**Scientist:** The target is a Rieske domain-containing protein from Alphaproteobacteria: MSDPTEAADAAWQDAGAADLALSALQCRSVGTARVLVVRDGAGSYFAVSPECSHAALPLEGGRVRGSAILCPHHGARFDLRTGRHLGPPAWTGIASWPVRVVADRVEVLL

The starting minibinder is: SNATRALIRELRRLIRILRMMLRKLRREIRELEREGLPSGAAVDEHEDNKLMKNSIEIQLREFERQLREAEQ

This is the structural model for those sequences.
């Protein structure tokens, strides 16, 4: 019962076309929330908080490197799969949500 | 007070971590510069390391200030 990807189809919310370039990111509206949609170098999609936990500044404009997103403002790093911080200057993680791609659309479970 | 002593211990812990990370970053930056940044990936790593180093230096100075204040 702890596998959120088995939630009913109605719980998944549309997060736009699965059209990001590899290693790219874009802030999108998902329901009433803003979500940073990220595609890594391997082509997988992720959904994380659009704000860095270090200074509450936007993560949009950051670099995707491996399985991490790097904040463009202070170099804080976060694991894309879990939202965990990967050391200083961050000391707390960011929100991360389950993602799936269905019929060329990104969907997020908020 | 117990709250003050706990704050001092935590600040000392954070400062130790930051100093250790700075030594690592400074070494890595020097190595990349010595190698001449031979690839786009090396250029990106160099930029990322320098941004992180600057951020950590600022954070370290602030924690050091807080520690001095807590110690009076």
């Amino acid at each position: 019962m702890s596998d959120p990807t088995e939630a009913a189809d109605a719980a998944w919310q549309d997060a736009g076309a699965a059209d990001l370039a590899l290693s790219a990111l874009q802030c999108r509206s998902v329901g009433t929330a803003r979500v940073l949609v990220v595609r890594d170098g391997a082509g997988s999609y992720f959904a994380v908080s659009p704000e860095c936990s270090h200074a509450a500044l936007p993560l949009e404009g950051g670099r995707v490197r491996g399985s991490a997103i790097l904040c463009p403002h202070h170099g804080a790093r976060f694991d894309l799969r879990t939202g965990r911080h990967l050391g200083p200057p961050a000391w707390t993680g960011i929100a991360s949500w389950p993602v799936r791609v269905v019929a060329d659309r990104v969907e997020v479970l908020l | 007070s117990n709250a003050t002593r706990a704050l001092i211990r935590e600040l000392r812990r954070l400062i130790r971590i930051l100093r250790m990370m700075l030594r690592k970053l400074r070494r890595e930056i020097r190595e990349l510069e010595r190698e001449g940044l031979p690839s786009g990936a090396a250029v990106d790593e160099h930029e990322d390391n320098k941004l992180m180093k600057n951020s950590i230096e600022i954070q370290l100075r602030e924690f050091e200030r807080q520690l001095r204040e807590a110690e009076q």

All structures and outcomes here are computed predictions, with no experimental backing.

The first replacement is Q59->F, in the binder's second helix. Q59 rests against target P89 and hydrogen-bonds to its backbone and to target W91. What is the predicted effect on complex formation?

Colleague: It is predicted to be strongly disfavoured, and no reliable bound arrangement emerges. Phenylalanine's side chain can make neither hydrogen bond, and its ring may be too bulky here. The starting design stays.

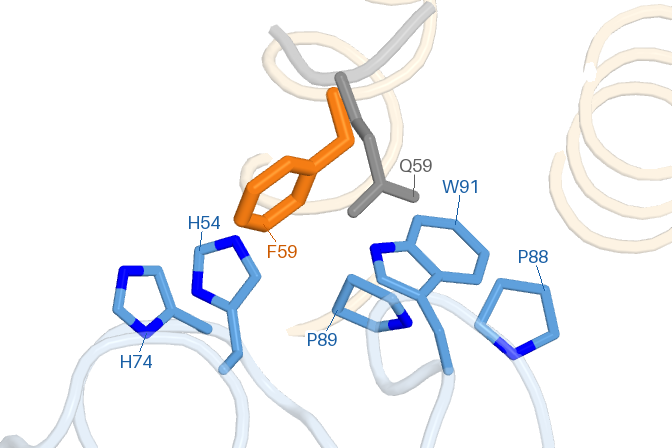
Q59->F near target P88, P89 and W91, with the old side chain in gray, the new one in orange and target residues in blue. Dashes in these pictures mark polar contacts in a single prediction; the text counts only contacts that most of the models share.

Scientist: Next is L14->V + S55->I. L14, in the first helix, touches target W91. S55, in the second, contacts target H74 and P89 and hydrogen-bonds to the H74 backbone. Is this design expected to out-bind the start?

Colleague: No, it is predicted to fall far short, and the binder cannot be placed with confidence. Isoleucine lacks serine's hydroxyl and may crowd the target loops, but either replacement could be responsible.

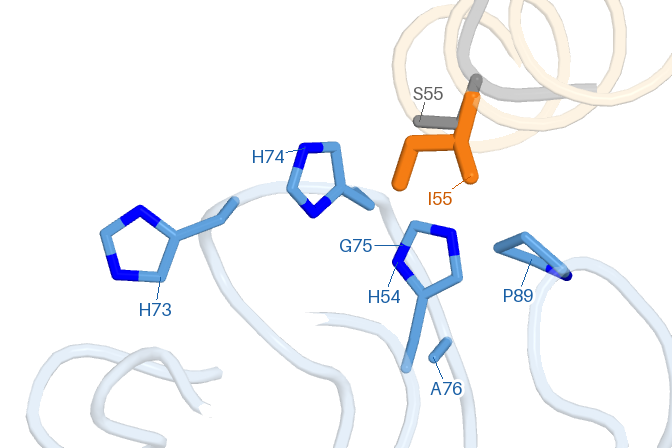
S55->I, with the variant laid onto the earlier design's pose, near target H54, H74 and P89.

Scientist: Does L14->K alone, at that contact with target W91, weaken or strengthen the modelled association?

Colleague: It greatly strengthens the modelled association, giving the best design so far. K14 still lies against W91, so the contacts alone don't explain the gain. Lysine may keep its carbon chain on the ring while its charged tip interacts with the aromatic face or with water.

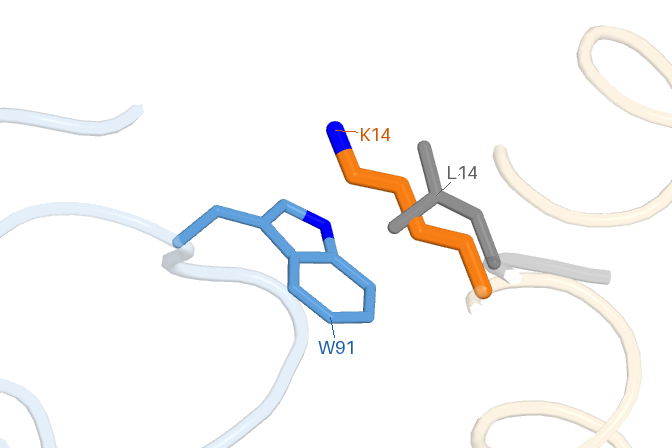
L14->K beside target W91.

Scientist: Keeping K14, consider E45->L + D48->E in the second helix. E45 grazes target R65, while D48 forms salt bridges with target R63 and R65 and sits against R63 and L70. Would ordering this give me a better predicted binder?

Colleague: No, a worse one is predicted. L45 makes no lasting target contact. E48 keeps both salt bridges and the L70 contact but no longer nestles against R63. Removing an acid near the arginines or lengthening the one between them could each be costly.

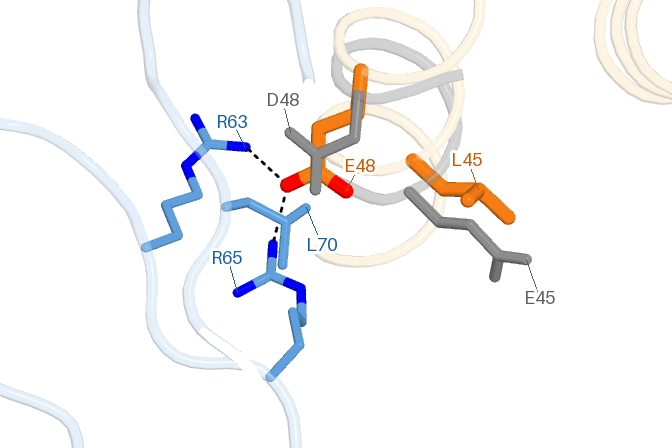
E45->L + D48->E with target R63, R65 and L70.

Scientist: Binder D44, a helical turn before D48, leans on target R63 and forms a salt bridge with it. What should D44->E do to complex formation?

Colleague: It is predicted to leave it essentially unaffected. E44 keeps both interactions, probably because the flexible arginine can meet an acid of either length. D44 stays.

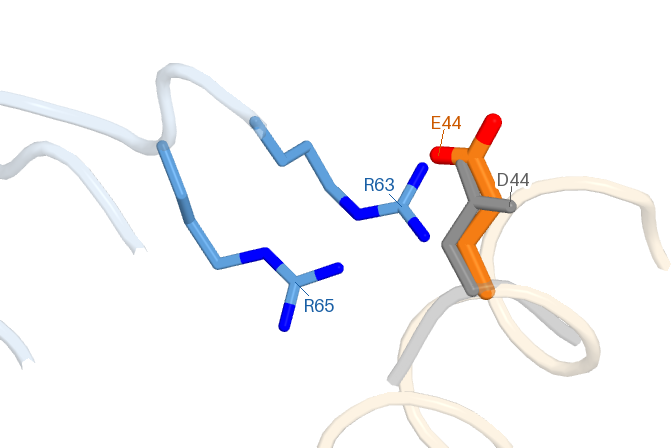
D44->E beside target R63 and R65.

Scientist: Binder L51, midway along the second helix, covers target P72, H73, H74 and G75. Can L51->S out-bind the best design so far in the predictions?

Colleague: No, it is predicted to fall short. S51 only brushes H73, H74 and G75. Leucine's large nonpolar side chain probably fills space against this stretch of the target that serine leaves open.

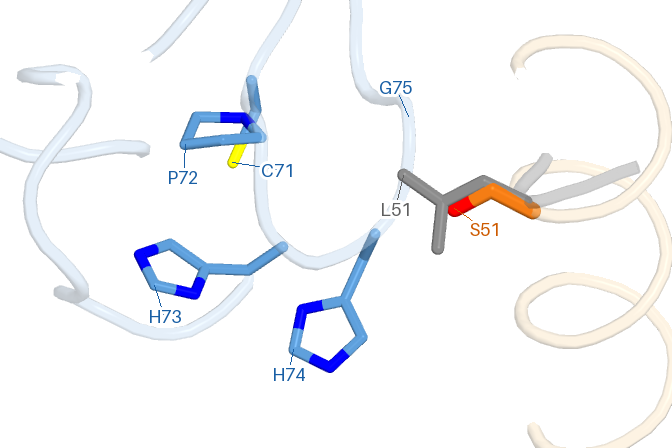
L51->S against target P72, H73, H74 and G75.

Scientist: In the first helix, binder L18 lies against target P88 and W91. Is L18->E expected to weaken or strengthen the association?

Colleague: It is expected to weaken it greatly, leaving no trustworthy model of the complex. A likely reason is that a carboxylate beside the proline and tryptophan rings gives up water without gaining a charged partner on the target.

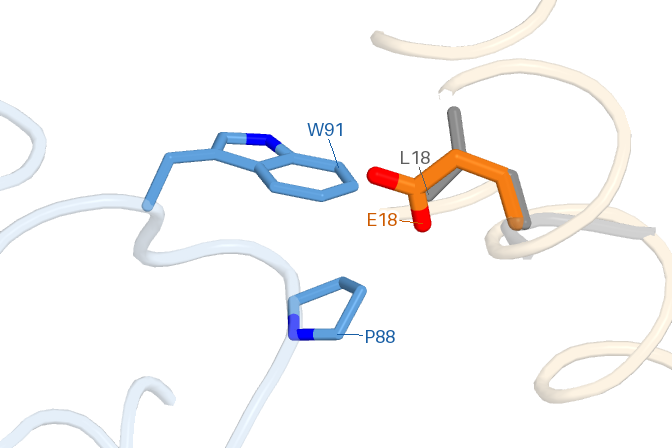
L18->E, with the variant laid onto the earlier design's pose, near target P88 and W91.

Scientist: Back at binder L51, over target P72 through G75, would ordering L51->A give me a better predicted binder than I have now?

Colleague: No, the prediction is a worse binder. A51 keeps only a faint contact with H74. Since polar serine and nonpolar alanine both lose ground, the shared problem seems to be their small size. L51 stays.

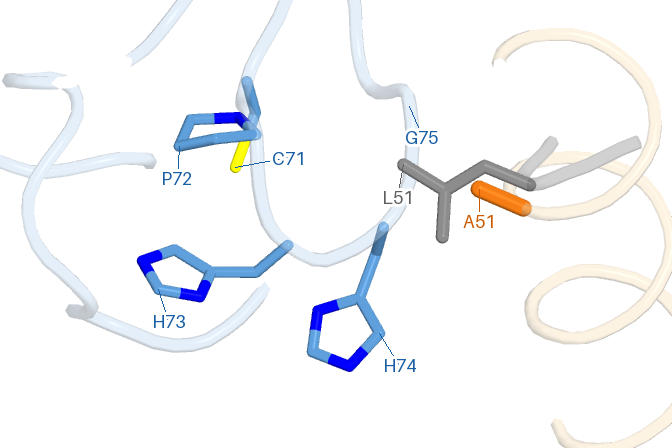
L51->A against target P72, H73, H74 and G75.

Scientist: Binder I17, in the first helix, touches target P88 and W91. What is the prediction for complex formation with I17->R?

Colleague: It is predicted to be about unchanged. R17 touches the same two residues, so the carbon portion of arginine can probably stand in for isoleucine, with its charge reaching toward solvent. The replacement is not carried forward.

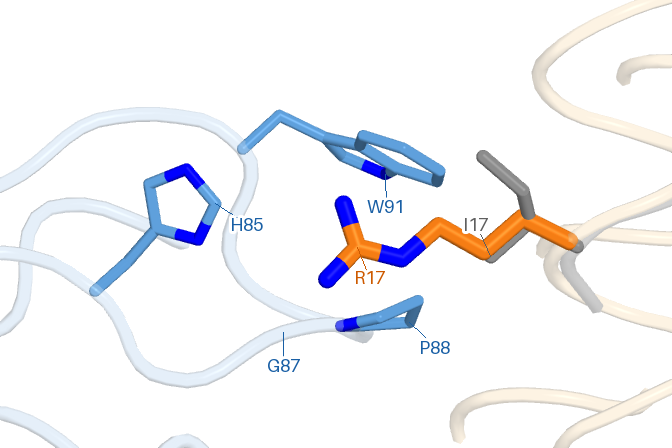
I17->R near target H85, G87, P88 and W91.

Scientist: Binder M52, in the second helix, rests against target R77. Is M52->Q expected to out-bind the best design so far?

Colleague: Yes, it is predicted to bind better, and Q52 is carried forward with K14. The glutamine contacts target G75 and hydrogen-bonds to both R77 and the backbone of P88. Its amide probably satisfies polar groups that methionine, despite a similar reach, serves poorly.

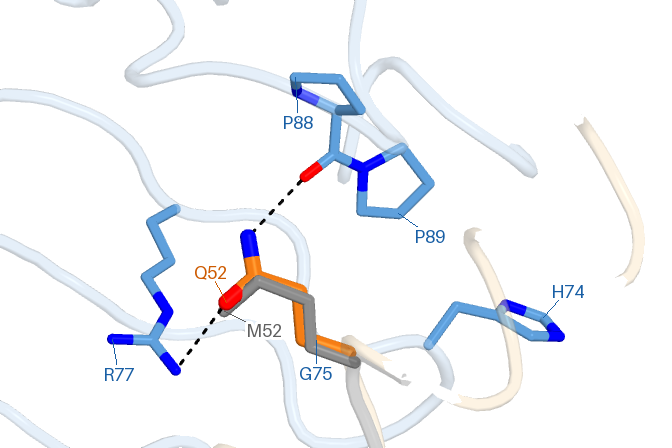
M52->Q among target G75, R77 and P88.

Scientist: In that design, binder K14 lies along target W91. Does K14->R weaken or strengthen the computed association?

Colleague: It does neither in the predictions, so K14 stays. R14 also lies along W91, which suggests that either long, positively charged side chain suits this aromatic neighbour.

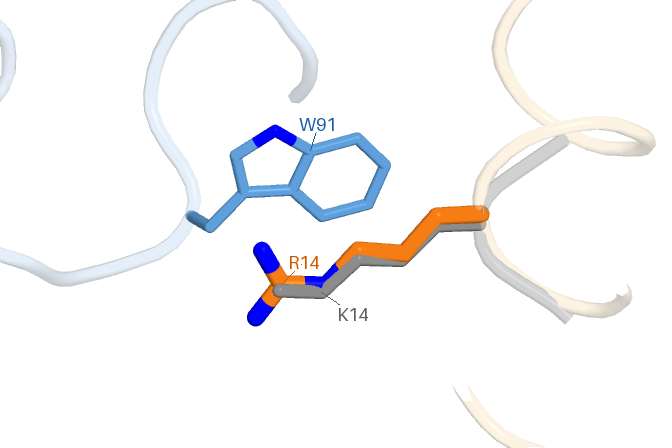
K14->R beside target W91.

Scientist: Now take N49->Q + Q59->V, both in the second helix. N49 hydrogen-bonds to target R77. Q59 touches target P89 and hydrogen-bonds to its backbone and to W91. Should I expect a better binder if I order this?

Colleague: No, expect a far worse one. Q49 only skims R77, and V59 has no stable contact with the target. Elsewhere, binder D44, S55 and F63 lose their close fit against target R63, P89 and W91, respectively. The missing hydrogen bonds may let the whole helix shift. Losing Q59 is a plausible cause, given Q59->F, though N49->Q may contribute.

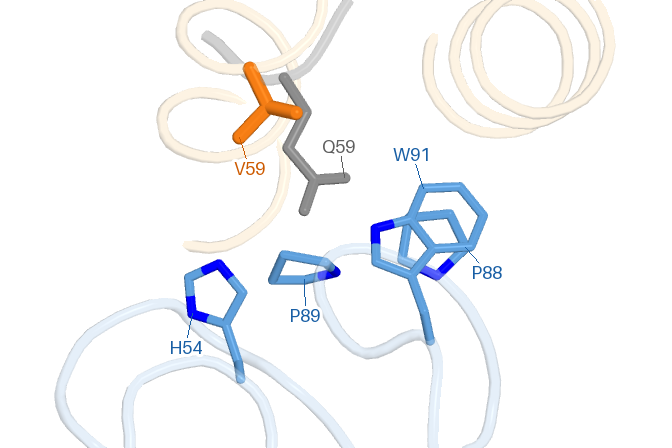
Q59->V near target H54, P88, P89 and W91.

Scientist: With Q52 in place, binder D44 still touches target R63 and pairs with its charge. How is D44->E predicted to affect complex formation in this background?

Colleague: Again, no real change is predicted. E44 preserves the contact and the salt bridge, so the length of this acid seems to matter little. D44 is retained.

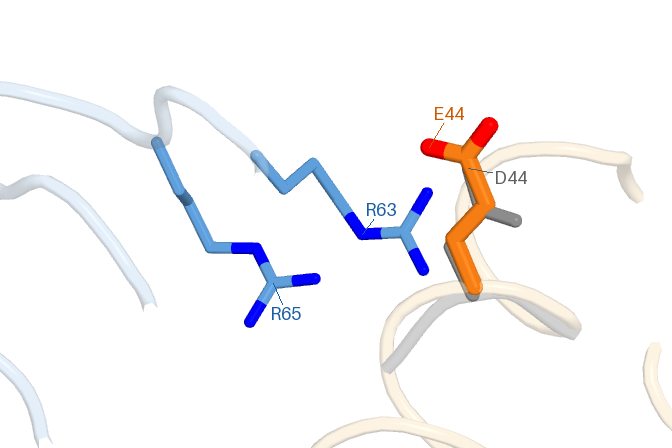
D44->E with target R63 and R65.

Scientist: Consider D48->W + F63->I. D48 forms salt bridges with target R63 and R65 and touches L70. Binder F63, further along the second helix, sits against target W91. Can this design out-bind the best design so far, as modelled?

Colleague: No, its modelled binding falls far short. W48 spreads over target R63, L70, C71, P72 and G75 but forms no salt bridges, and I63 has no persistent target contact. Binder Q59 gains a hydrogen bond to target H54 and closer contact with W91, while target R63 loses its close fit with binder D44 and its salt bridge with binder E47. The added contacts apparently cannot repay the lost charge pairing and aromatic contact, though the two replacements cannot be judged separately.

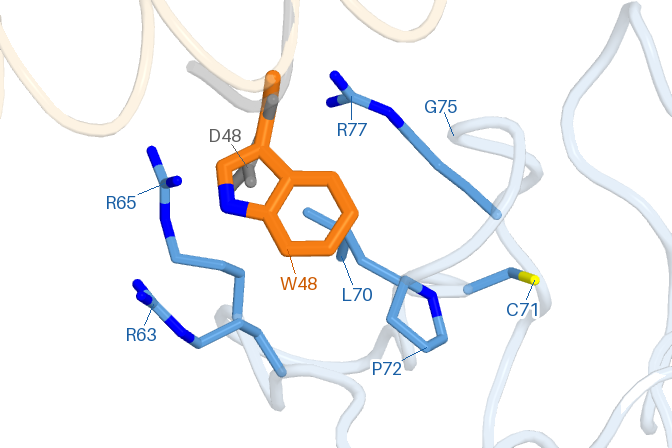
D48->W among target R63, R65, L70, C71, P72 and G75.

Scientist: Binder I56, in the second helix, contacts target P88. Does I56->E weaken or strengthen the predicted association?

Colleague: Neither, as the predicted association is about the same. E56 still contacts P88, perhaps through its methylene groups while the carboxylate remains in water. I56 stays.

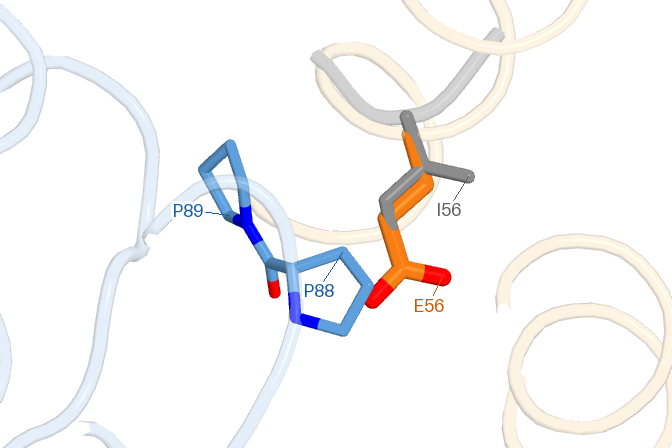
I56->E beside target P88 and P89.

Scientist: Binder I17 and L18 both rest against target P88 and W91. Would ordering I17->V + L18->S give me a better predicted binder?

Colleague: Yes, a better binder is predicted, and it becomes the best design so far. V17 keeps both contacts, S18 only grazes the two rings, and binder M21 now settles against P88. Smaller side chains may let the first helix seat differently, although neither replacement can take the credit alone. This also suggests that the trouble with L18->E lies in introducing glutamate more than in losing leucine.

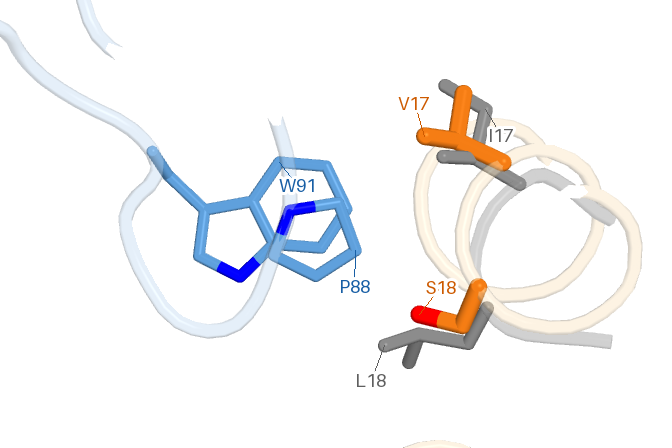
I17->V + L18->S beside target P88 and W91.

Scientist: With V17 and S18 carried forward, binder K14 still meets target W91. What does K14->R do to predicted complex formation here?

Colleague: It is predicted to leave it about the same. R14 maintains the W91 contact, so lysine and arginine again look interchangeable, and K14 stays.

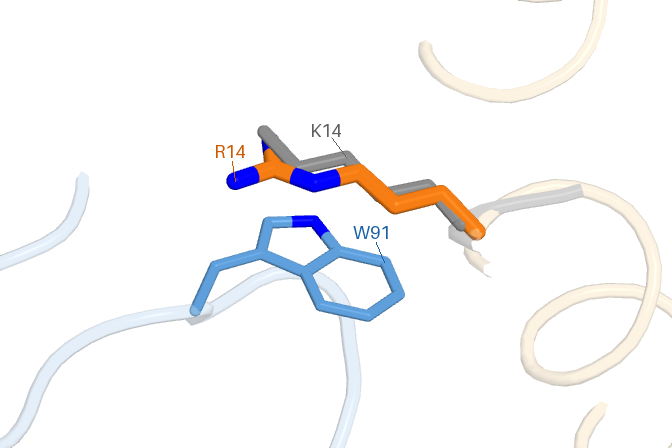
K14->R next to target W91.

Scientist: Which design comes out best overall?

Colleague: The one carrying L14->K + I17->V + L18->S + M52->Q. It is predicted to bind far better than the start, and its interface is modelled with confidence.

Its sequence is: SNATRALIRELRRKIRVSRMMLRKLRREIRELEREGLPSGAAVDEHEDNKLQKNSIEIQLREFERQLREAEQ

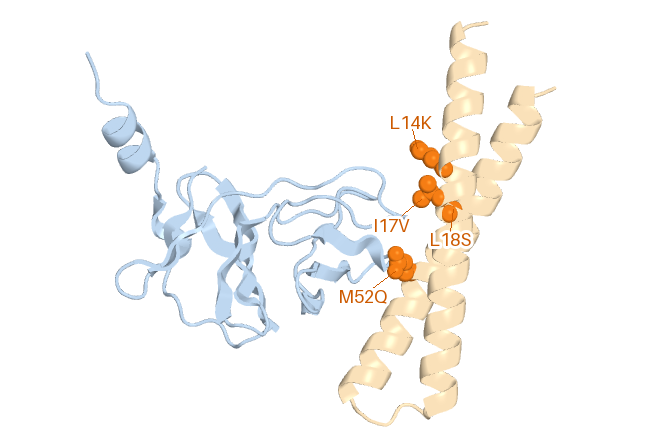
The whole final complex, with the target in pale blue, the binder in pale orange and the side chains that differ from the start as orange spheres.

Scientist: So what does this target want from a binder?

Colleague: Around target P88 and W91, the predictions favour a long, positively charged side chain at binder position 14, either lysine or arginine. Binder V17, M21, I56 and F63 supply nonpolar contact with those rings, although position 17 tolerates arginine and position 56 tolerates glutamate. Valine at 17 together with a small, neutral serine at 18 is favoured, while glutamate at 18 is one to avoid.

In the middle of the interface, they favour a bulky leucine at binder position 51 over target H73 through G75, where serine and alanine seem too small. Around it they favour neutral hydrogen-bonding side chains. Binder Q52 reaches target R77 and the P88 backbone, and binder Q59 reaches target W91 and the P89 backbone. Binder S55 bonds to the target's H74 backbone and binder N49 to target R77, though neither is varied alone. Every design that puts a hydrophobic residue at 55 or 59 is predicted to be far worse.

Facing target R63 and R65, the predictions favour keeping the binder's acidic cluster of D44, E45, E47 and D48, with either acid serving at 44. The evidence at 45 and 48 comes only from paired replacements, but it argues against trading those charges for hydrophobic bulk, even when the larger side chain touches more of the target.